# Nanobody edits against bacterial holo-[acyl-carrier-protein] synthase

The target is holo-[acyl-carrier-protein] synthase from bacteria.

Target sequence: MIVGIGTDIVNIERIENLITKFGYKFLNRVFTHNEIIESQKFSSPKRSSYYLAKRFAAKEAYAKATGLGIRNKITFNQIEILNDSYGRPFIILHNNTKEQLTNAMPSNHVPRIHLSLSDEYPLAIAYVIIEAI

Starting nanobody, numbered sequentially like the target: QVQLQESGGGSVQPGGSLTLSCAASGYTSSIGVMGWFRQAPGKENEGVAAISTSSGATTYADSVKGRFTISRDNAKDTVYLRMNSLKPEDTAIYYCASGRYFSPESTEGVYWGQGTQVTVSS

Co-folded model of the target and the binder:
């Protein structure tokens, strides 16, 4: 059964502005260590910003889909967006973030998270569906 | 893998102006942010200004807002710090800095220049 839906739209320039203002302080708060490393593999800083903006949108969309919000201690640097062998994005939850979602499921149900990402300058968009299965 | 060369330092009277420049060389395509830090005698290193190489977005320390302007030329490998209304408190060694993600608030992963002296005295 679907238990949550979330979407978020991020202006990529906002991510660039946060990086210019806060640098690694912003990045370390919002992204996993692996996401920061992967973002640096692009040949240009602009492509790094697109990569990071999509992941920021994904984490916001996830938070909205849970109904828990940021005020319930969803720690964005414990949410990781990876790509599978076909290039499809998916969400991995680390540490307490995984437990938060599991505890929010109906009895005898486990969560399944679906993620879709897109961008068209200057916007990145994410769409998250949470199933209880 | 990035080298930075500052120039334009010197001595001026209070209320005067200077423009610092910083030329980057080496693996410059990886640079996402360029900026300036300063260290006054007996004081901690202070972030002054930064500019994004992709968007042109700027940020400034509160102590220099309205007086200093950071800019980048169209060639993308040189940044300038135009310093107006200089005060004795602006006396410091000014360091050019560059990196993928640095800011005045965070110096992780930064390449540094050798510094240029700015002296403001009557």
């Amino acid at each position: 059964m679907i238990v949550g839906i979330g979407t978020d739209i991020v202006n990529i320039e906002r991510i660039e502005n946060l990086i210019t203002k806060f640098g690694y302080k912003f990045l370390n708060r919002v992204f996993t260590h692996n996401e920061i490393i992967e973002s640096q593999k692009f040949s240009s800083p602009k492509r790094s910003s697109y990569y990071l903006a999509k992941r920021f949108a994904a984490k916001e969309a996830y938070a909205k889909a849970t109904g828990l919000g940021i005020r319930n201690k969803i720690t964005f640097n414990q949410i990781e967006i990876l790509n599978d062998s076909y290039g499809r994005p998916f969400i991995i939850l680390h540490n307490n973030t995984k437990e938060q979602l599991t505890n929010a499921m109906p009895s005898n149900h486990v969560p399944r998270i679906h993620l879709s990402l897109s961008d068209e300058y200057p916007l990145a968009i994410a769409y998250v569906i949470i199933e209880a299965i | 893998q990035v080298q930075l060369q500052e120039s334009g330092g010197g001595s001026v009277q209070p209320g005067g102006s200077l423009t610092l420049s910083c030329a980057a060389s080496g693996y410059t395509s990886s640079i996402g942010v360029m900026g300036w830090f300063r260290q006054a005698p007996g004081k901690e290193n202070e972030g002054v200004a930064a500019i994004s190489t992709s968007s042109g977005a700027t940020t400034y320390a509160d102590s220099v807002k309205g007086r200093f302007t950071i800019s980048r030329d169209n060639a993308k490998d040189t940044v300038y710090l135009r310093m107006n209304s200089l005060k004795p408190e602006d006396t410091a060694i000014y360091y050019c800095a560059s990196g993928r993600y640095f800011s005045p608030e965070s110096t992780e992963g930064v390449y540094w220049g050798q510094g240029t002296q700015v002296t403001v005295s009557s």

All structures and effects on binding described here come from computation, not from measurement.

## The loops facing the target's Thr20 and Lys21

The first trial makes the edit A57F in the binder's CDR2, and the result is a predicted gain. Ala57 only grazes the target's Asn17 and Thr20, whereas Phe57 rests against both. A broad ring can cover helix surface that a methyl group hardly reaches, which probably explains the gain. The binder's Val33 also meets Thr20 now, although other contacts with the target's Lys21, Phe22 and Lys25 are lost. The edit is kept, and this variant becomes the best design so far.

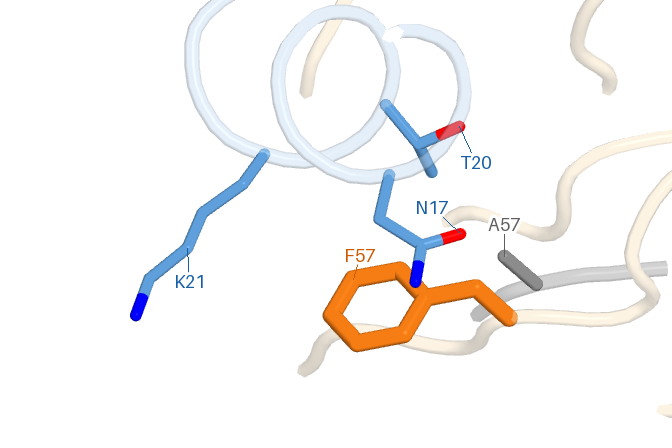
A57F beside the target's Asn17, Thr20 and Lys21, with the old side chain in gray, the new one in orange and target residues in blue. The close-ups each come from a single predicted structure, whose polar contacts are dashed; some don't hold up in repeat predictions, and the text doesn't count them.

Next comes S103V in CDR3, which brings a large predicted loss. Ser103 lies against the target's Lys21 and Phe22, and in the starting design it also forms hydrogen bonds to the backbone there. With valine, no reliable binding pose emerges, so there are no new contacts to compare. A branched, nonpolar side chain may fit poorly so close to polar backbone groups. Serine stays.

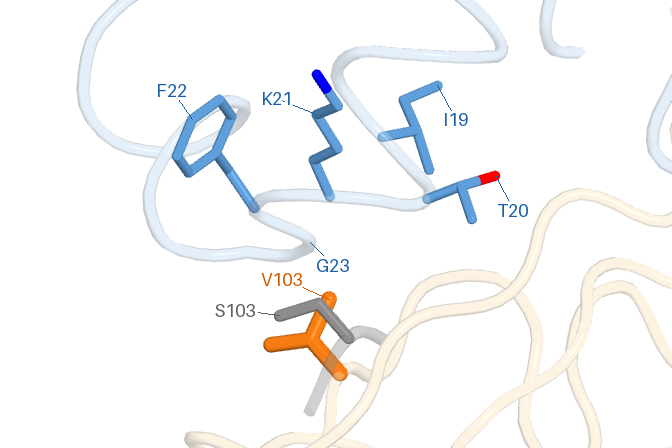
S103V beside the target's stretch from Ile19 to Gly23.

With T59L, in CDR2, predicted affinity decreases. Thr59 touches the target's Thr20, while the longer leucine touches Lys21 instead. The added hydrophobic bulk thus exchanges one neighbor for another, apparently on poorer terms, and the edit is dropped.

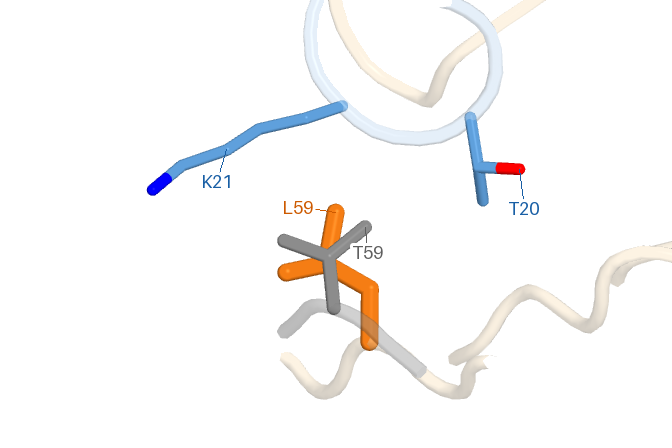
T59L with the target's Thr20 and Lys21.

S52P, in the same loop, ranks far lower than the best design so far and leaves the binder's placement uncertain. Ser52 has only marginal contact with the target's Glu16 and Thr20, so lost contacts hardly account for this. Proline restricts the backbone and removes its amide hydrogen, and it may distort the loop that presents the binder's Phe57.

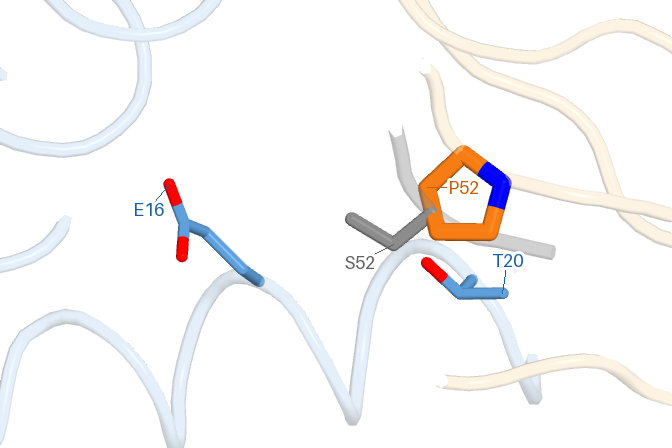
S52P near the target's Glu16 and Thr20.

## Around the target's Tyr24, Asn17 and Pro45

The CDR3 edit E108G is predicted to be neutral. Glu108 leans on the target's Tyr24, and glycine keeps only a faint touch. Since the whole side chain can go with little effect, neither this contact nor the negative charge seems to contribute much. With no gain to carry forward, Glu108 remains.

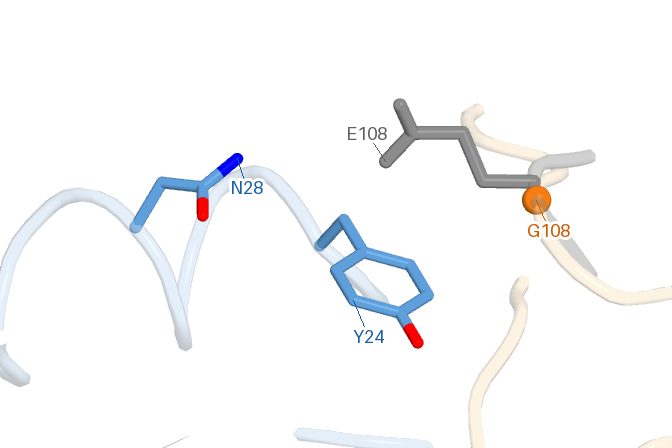
E108G near the target's Tyr24 and Asn28.

Y101D, also in CDR3, is predicted to be strongly deleterious. Tyr101 nestles among the target's Ile19, Tyr24, Leu27, Gln40 and Leu52 and forms a hydrogen bond with Ser39. The aspartate variant cannot be placed on the target with confidence. Tyrosine probably suits this pocket because its ring fills the largely nonpolar space while its hydroxyl can reach a polar partner. Aspartate is much shorter and would put a charge where shedding water is costly. Tyr101 is retained.

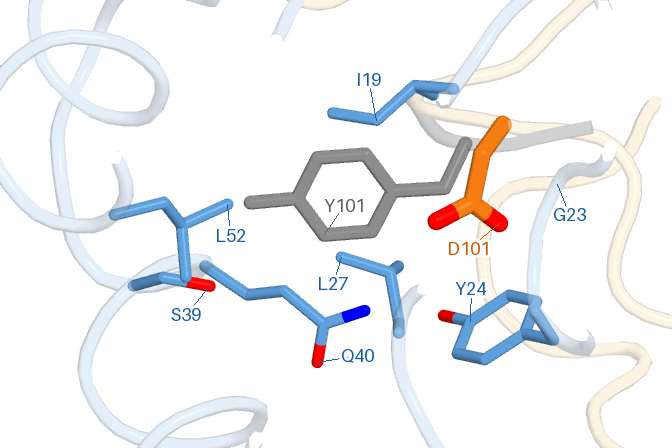
Y101D, with the variant laid onto the earlier design's pose, among the target's Ile19, Tyr24, Leu27, Ser39, Gln40 and Leu52.

Back in CDR2, the trial of F57N gives a predicted loss. Asn57 touches the target's Asn17 and hydrogen-bonds to it, but gives up the contact that the ring makes with Thr20. The binder's Val33 also leaves Thr20, and its Ser55 loses a hydrogen bond to Asn17. Covering this helix face appears to be worth more than a polar link from position 57, so phenylalanine stays.

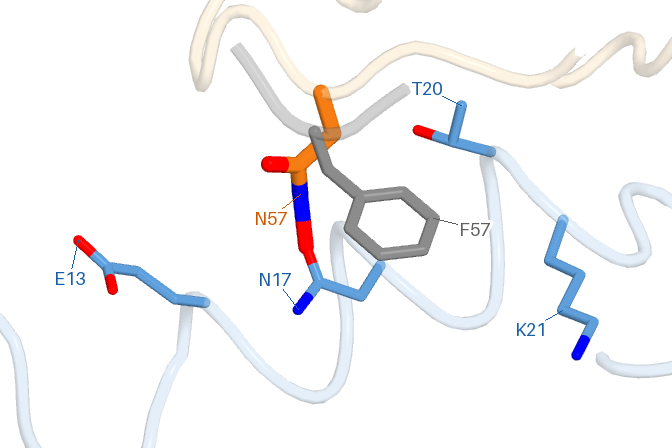
F57N with the target's Glu13, Asn17, Thr20 and Lys21.

For R100N in CDR3, predicted affinity decreases sharply. Arg100 lies along the target's Pro45 and forms hydrogen bonds with Ser48 and the backbone of Phe42. No dependable pose is found for the asparagine variant. Although asparagine can also donate hydrogen bonds, it likely lacks the reach to serve these partners while lying against the proline. The edit is discarded.

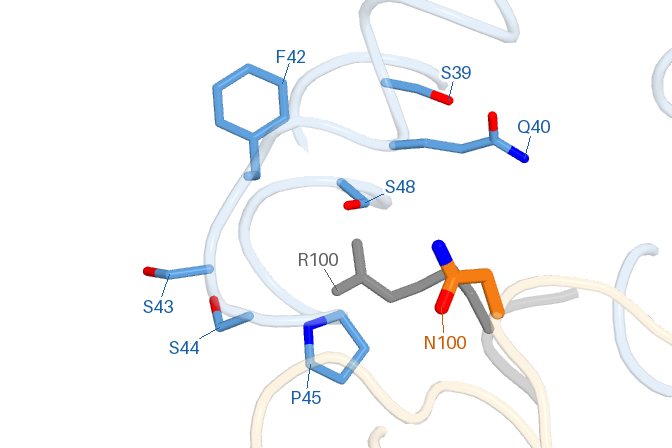
R100N beside the target's Phe42, Ser44, Pro45 and Ser48.

## The margins of the interface

S55H in CDR2 ranks about level with the best design so far. Ser55 touches the target's Glu13 and hydrogen-bonds to Asn17. His55 instead forms hydrogen bonds with the target's Glu13, Glu16 and Tyr121 and sits against both glutamates. The binder's Ser52 and Phe57 also pick up contacts in this acidic patch. The richer network brings no predicted benefit, perhaps because exposed polar groups are already well satisfied by water. Ser55 is kept.

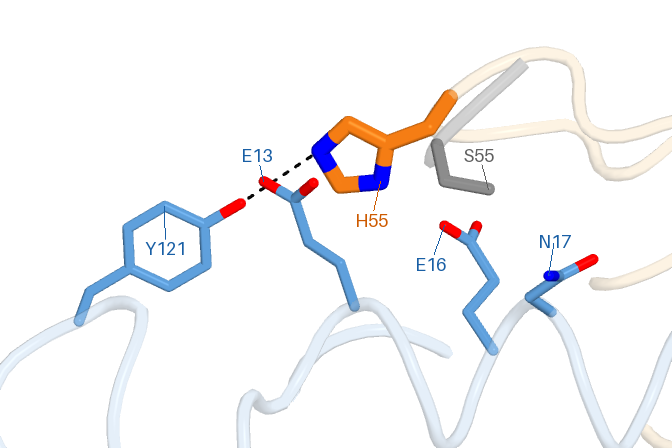
S55H with the target's Glu13, Glu16, Asn17 and Tyr121.

In CDR1, G32K leads to a large predicted loss, and the modelled complex becomes unreliable. Gly32 only brushes the target's Pro45, so it has little direct contact to lose. There may be no room for a side chain here, or the loop may need a backbone shape that glycine adopts most easily.

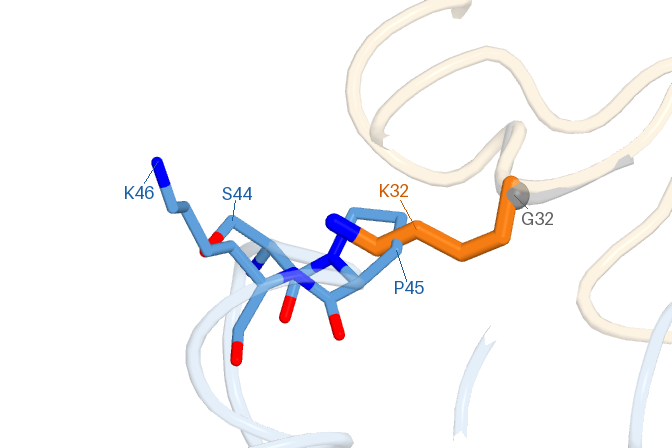
G32K, with the variant laid onto the earlier design's pose, near the target's Ser44, Pro45 and Lys46.

G32N tries a smaller, uncharged residue at the same position, and it too ranks far lower, again without a trustworthy pose. Lysine's length and charge therefore cannot be the whole explanation. Together these trials suggest that glycine's small size or flexibility matters next to the target's Pro45, and Gly32 stays.

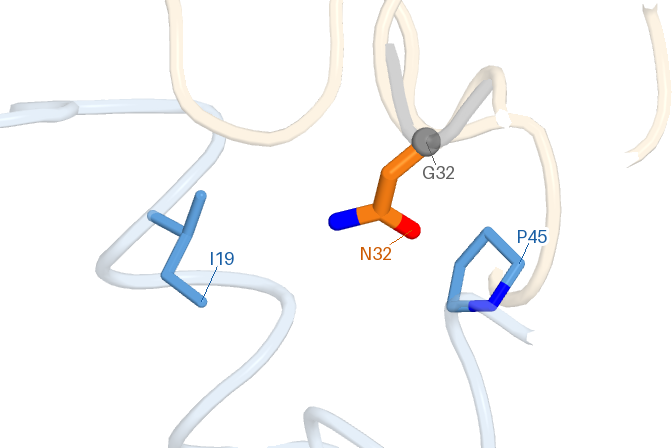
G32N near the target's Ile19 and Pro45.

Returning to CDR3, S103N leaves predicted affinity essentially unchanged. Where Ser103 meets the target's Lys21 and Phe22, Asn103 meets Tyr24. In CDR2, the binder's Ser52 gains contact with the target's Thr20, and Thr59 with Lys21. Asparagine is tolerated where valine is not, which suggests that polarity or shape matters more here than size alone. The edit is not carried forward.

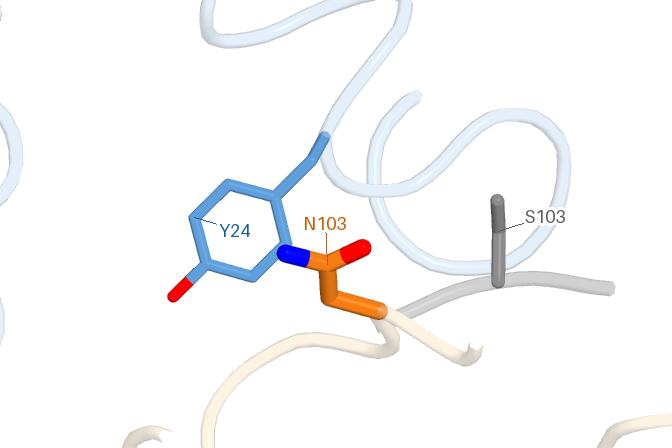
S103N beside the target's Tyr24, with the old binder laid onto the new pose.

## CDR2 and the far side of CDR3

The CDR2 edit S54T is predicted to be beneficial. Ser54 forms a hydrogen bond with the target's Glu16. Thr54 preserves that bond and also fits against Glu16, Pro45 and Lys46, while the binder's Ser52 settles onto Thr20. The extra methyl group probably fills a small gap without sacrificing the hydroxyl. The best design so far now carries A57F and S54T.

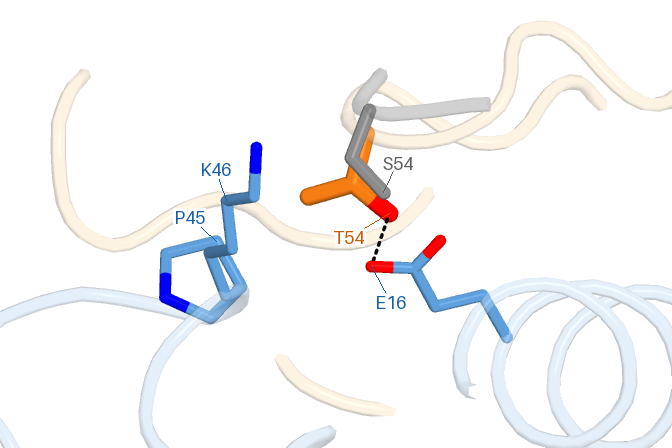
S54T with the target's Glu16, Pro45 and Lys46.

F57A restores the original residue in this new background, and a large predicted loss follows. Phe57 here spans the target's Asn17, Thr20 and Lys21, but alanine reaches only Asn17. The binder's Thr54 also loses its snug fit against Glu16. As with asparagine, removing the ring uncovers Thr20, which supports the idea that broad coverage is what this position supplies. Phe57 is retained.

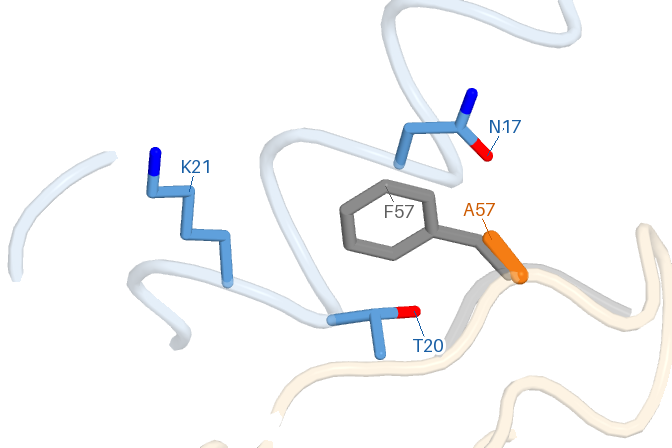
F57A with the target's Asn17, Thr20 and Lys21.

With G109Y in CDR3, predicted affinity increases. Neither glycine nor tyrosine makes a consistent contact with the target, so direct contacts do not explain the gain. The pose shifts, however. The binder's Arg100 now also lies against the target's Gln40 and Ser44 and hydrogen-bonds to the backbone of Ser44. In exchange, the binder's Thr54 loses Glu16, hydrogen bond included, and Ser52 leaves Thr20. Tyrosine may act indirectly, by steadying or reshaping CDR3. The edit joins the best design so far.

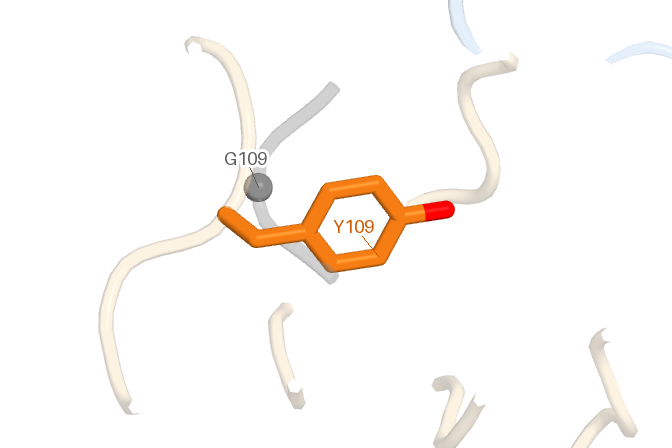
G109Y, with no target residue close enough to be drawn.

P104I, in the same loop, is predicted to be neutral. Neither Pro104 nor Ile104 stays in touch with the target, and the loop apparently does not depend on proline's rigidity. The edit is not adopted.

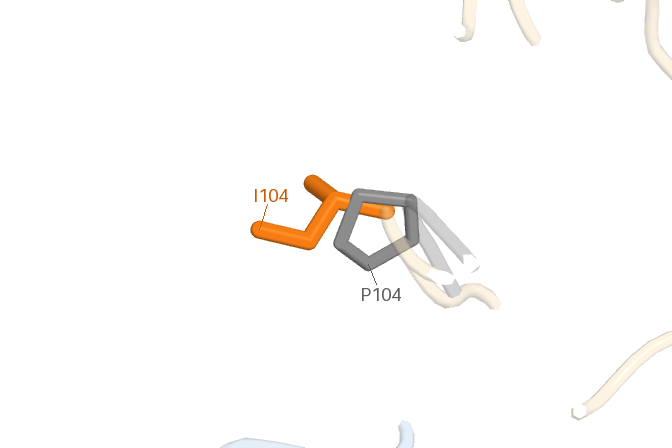
P104I, with no target residue near enough to be shown.

## The interface as a whole

The best design overall combines S54T, A57F and G109Y. It ranks far higher than the starting nanobody, and its predicted interface is of moderate confidence.

Final sequence: QVQLQESGGGSVQPGGSLTLSCAASGYTSSIGVMGWFRQAPGKENEGVAAISTTSGFTTYADSVKGRFTISRDNAKDTVYLRMNSLKPEDTAIYYCASGRYFSPESTEYVYWGQGTQVTVSS

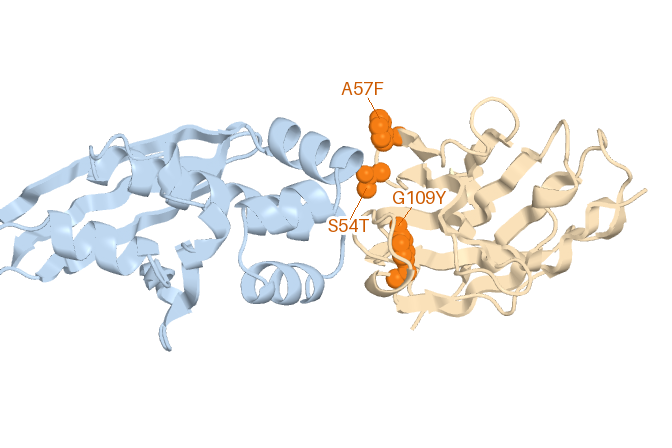
The whole final complex, with the target in pale blue, the binder in pale orange and the side chains that differ from the start as orange spheres.

The predictions favor a binder anchored through CDR3. Position 101 suits an aromatic side chain with a polar tip, as Tyr101 sits among the target's Ile19, Tyr24, Leu27 and Gln40 and bonds to Ser39. Position 100 suits a long hydrogen-bond donor, with Arg100 running along the target's Gln40, Ser44 and Pro45 and bonding to Ser48 and the backbone of Phe42 and Ser44. The binder's Phe102 adds a backbone-to-backbone hydrogen bond with the target's Tyr24, which the binder's Ser103 and Glu108 also touch.

In CDR2, the predictions favor a broad ring at position 57 over the target's Thr20 and Lys21, and threonine at 54, which ends up against Pro45. Away from the contact surface, they favor tyrosine over glycine at 109, glycine at 32 being best left alone and position 103 kept small and polar. They disfavor short polar replacements for Arg100, Tyr101 or Phe57, as well as alanine at 57, valine at 103, proline at 52 and leucine at 59. Extra hydrogen bonds from position 55 to the target's acidic patch offer no predicted advantage.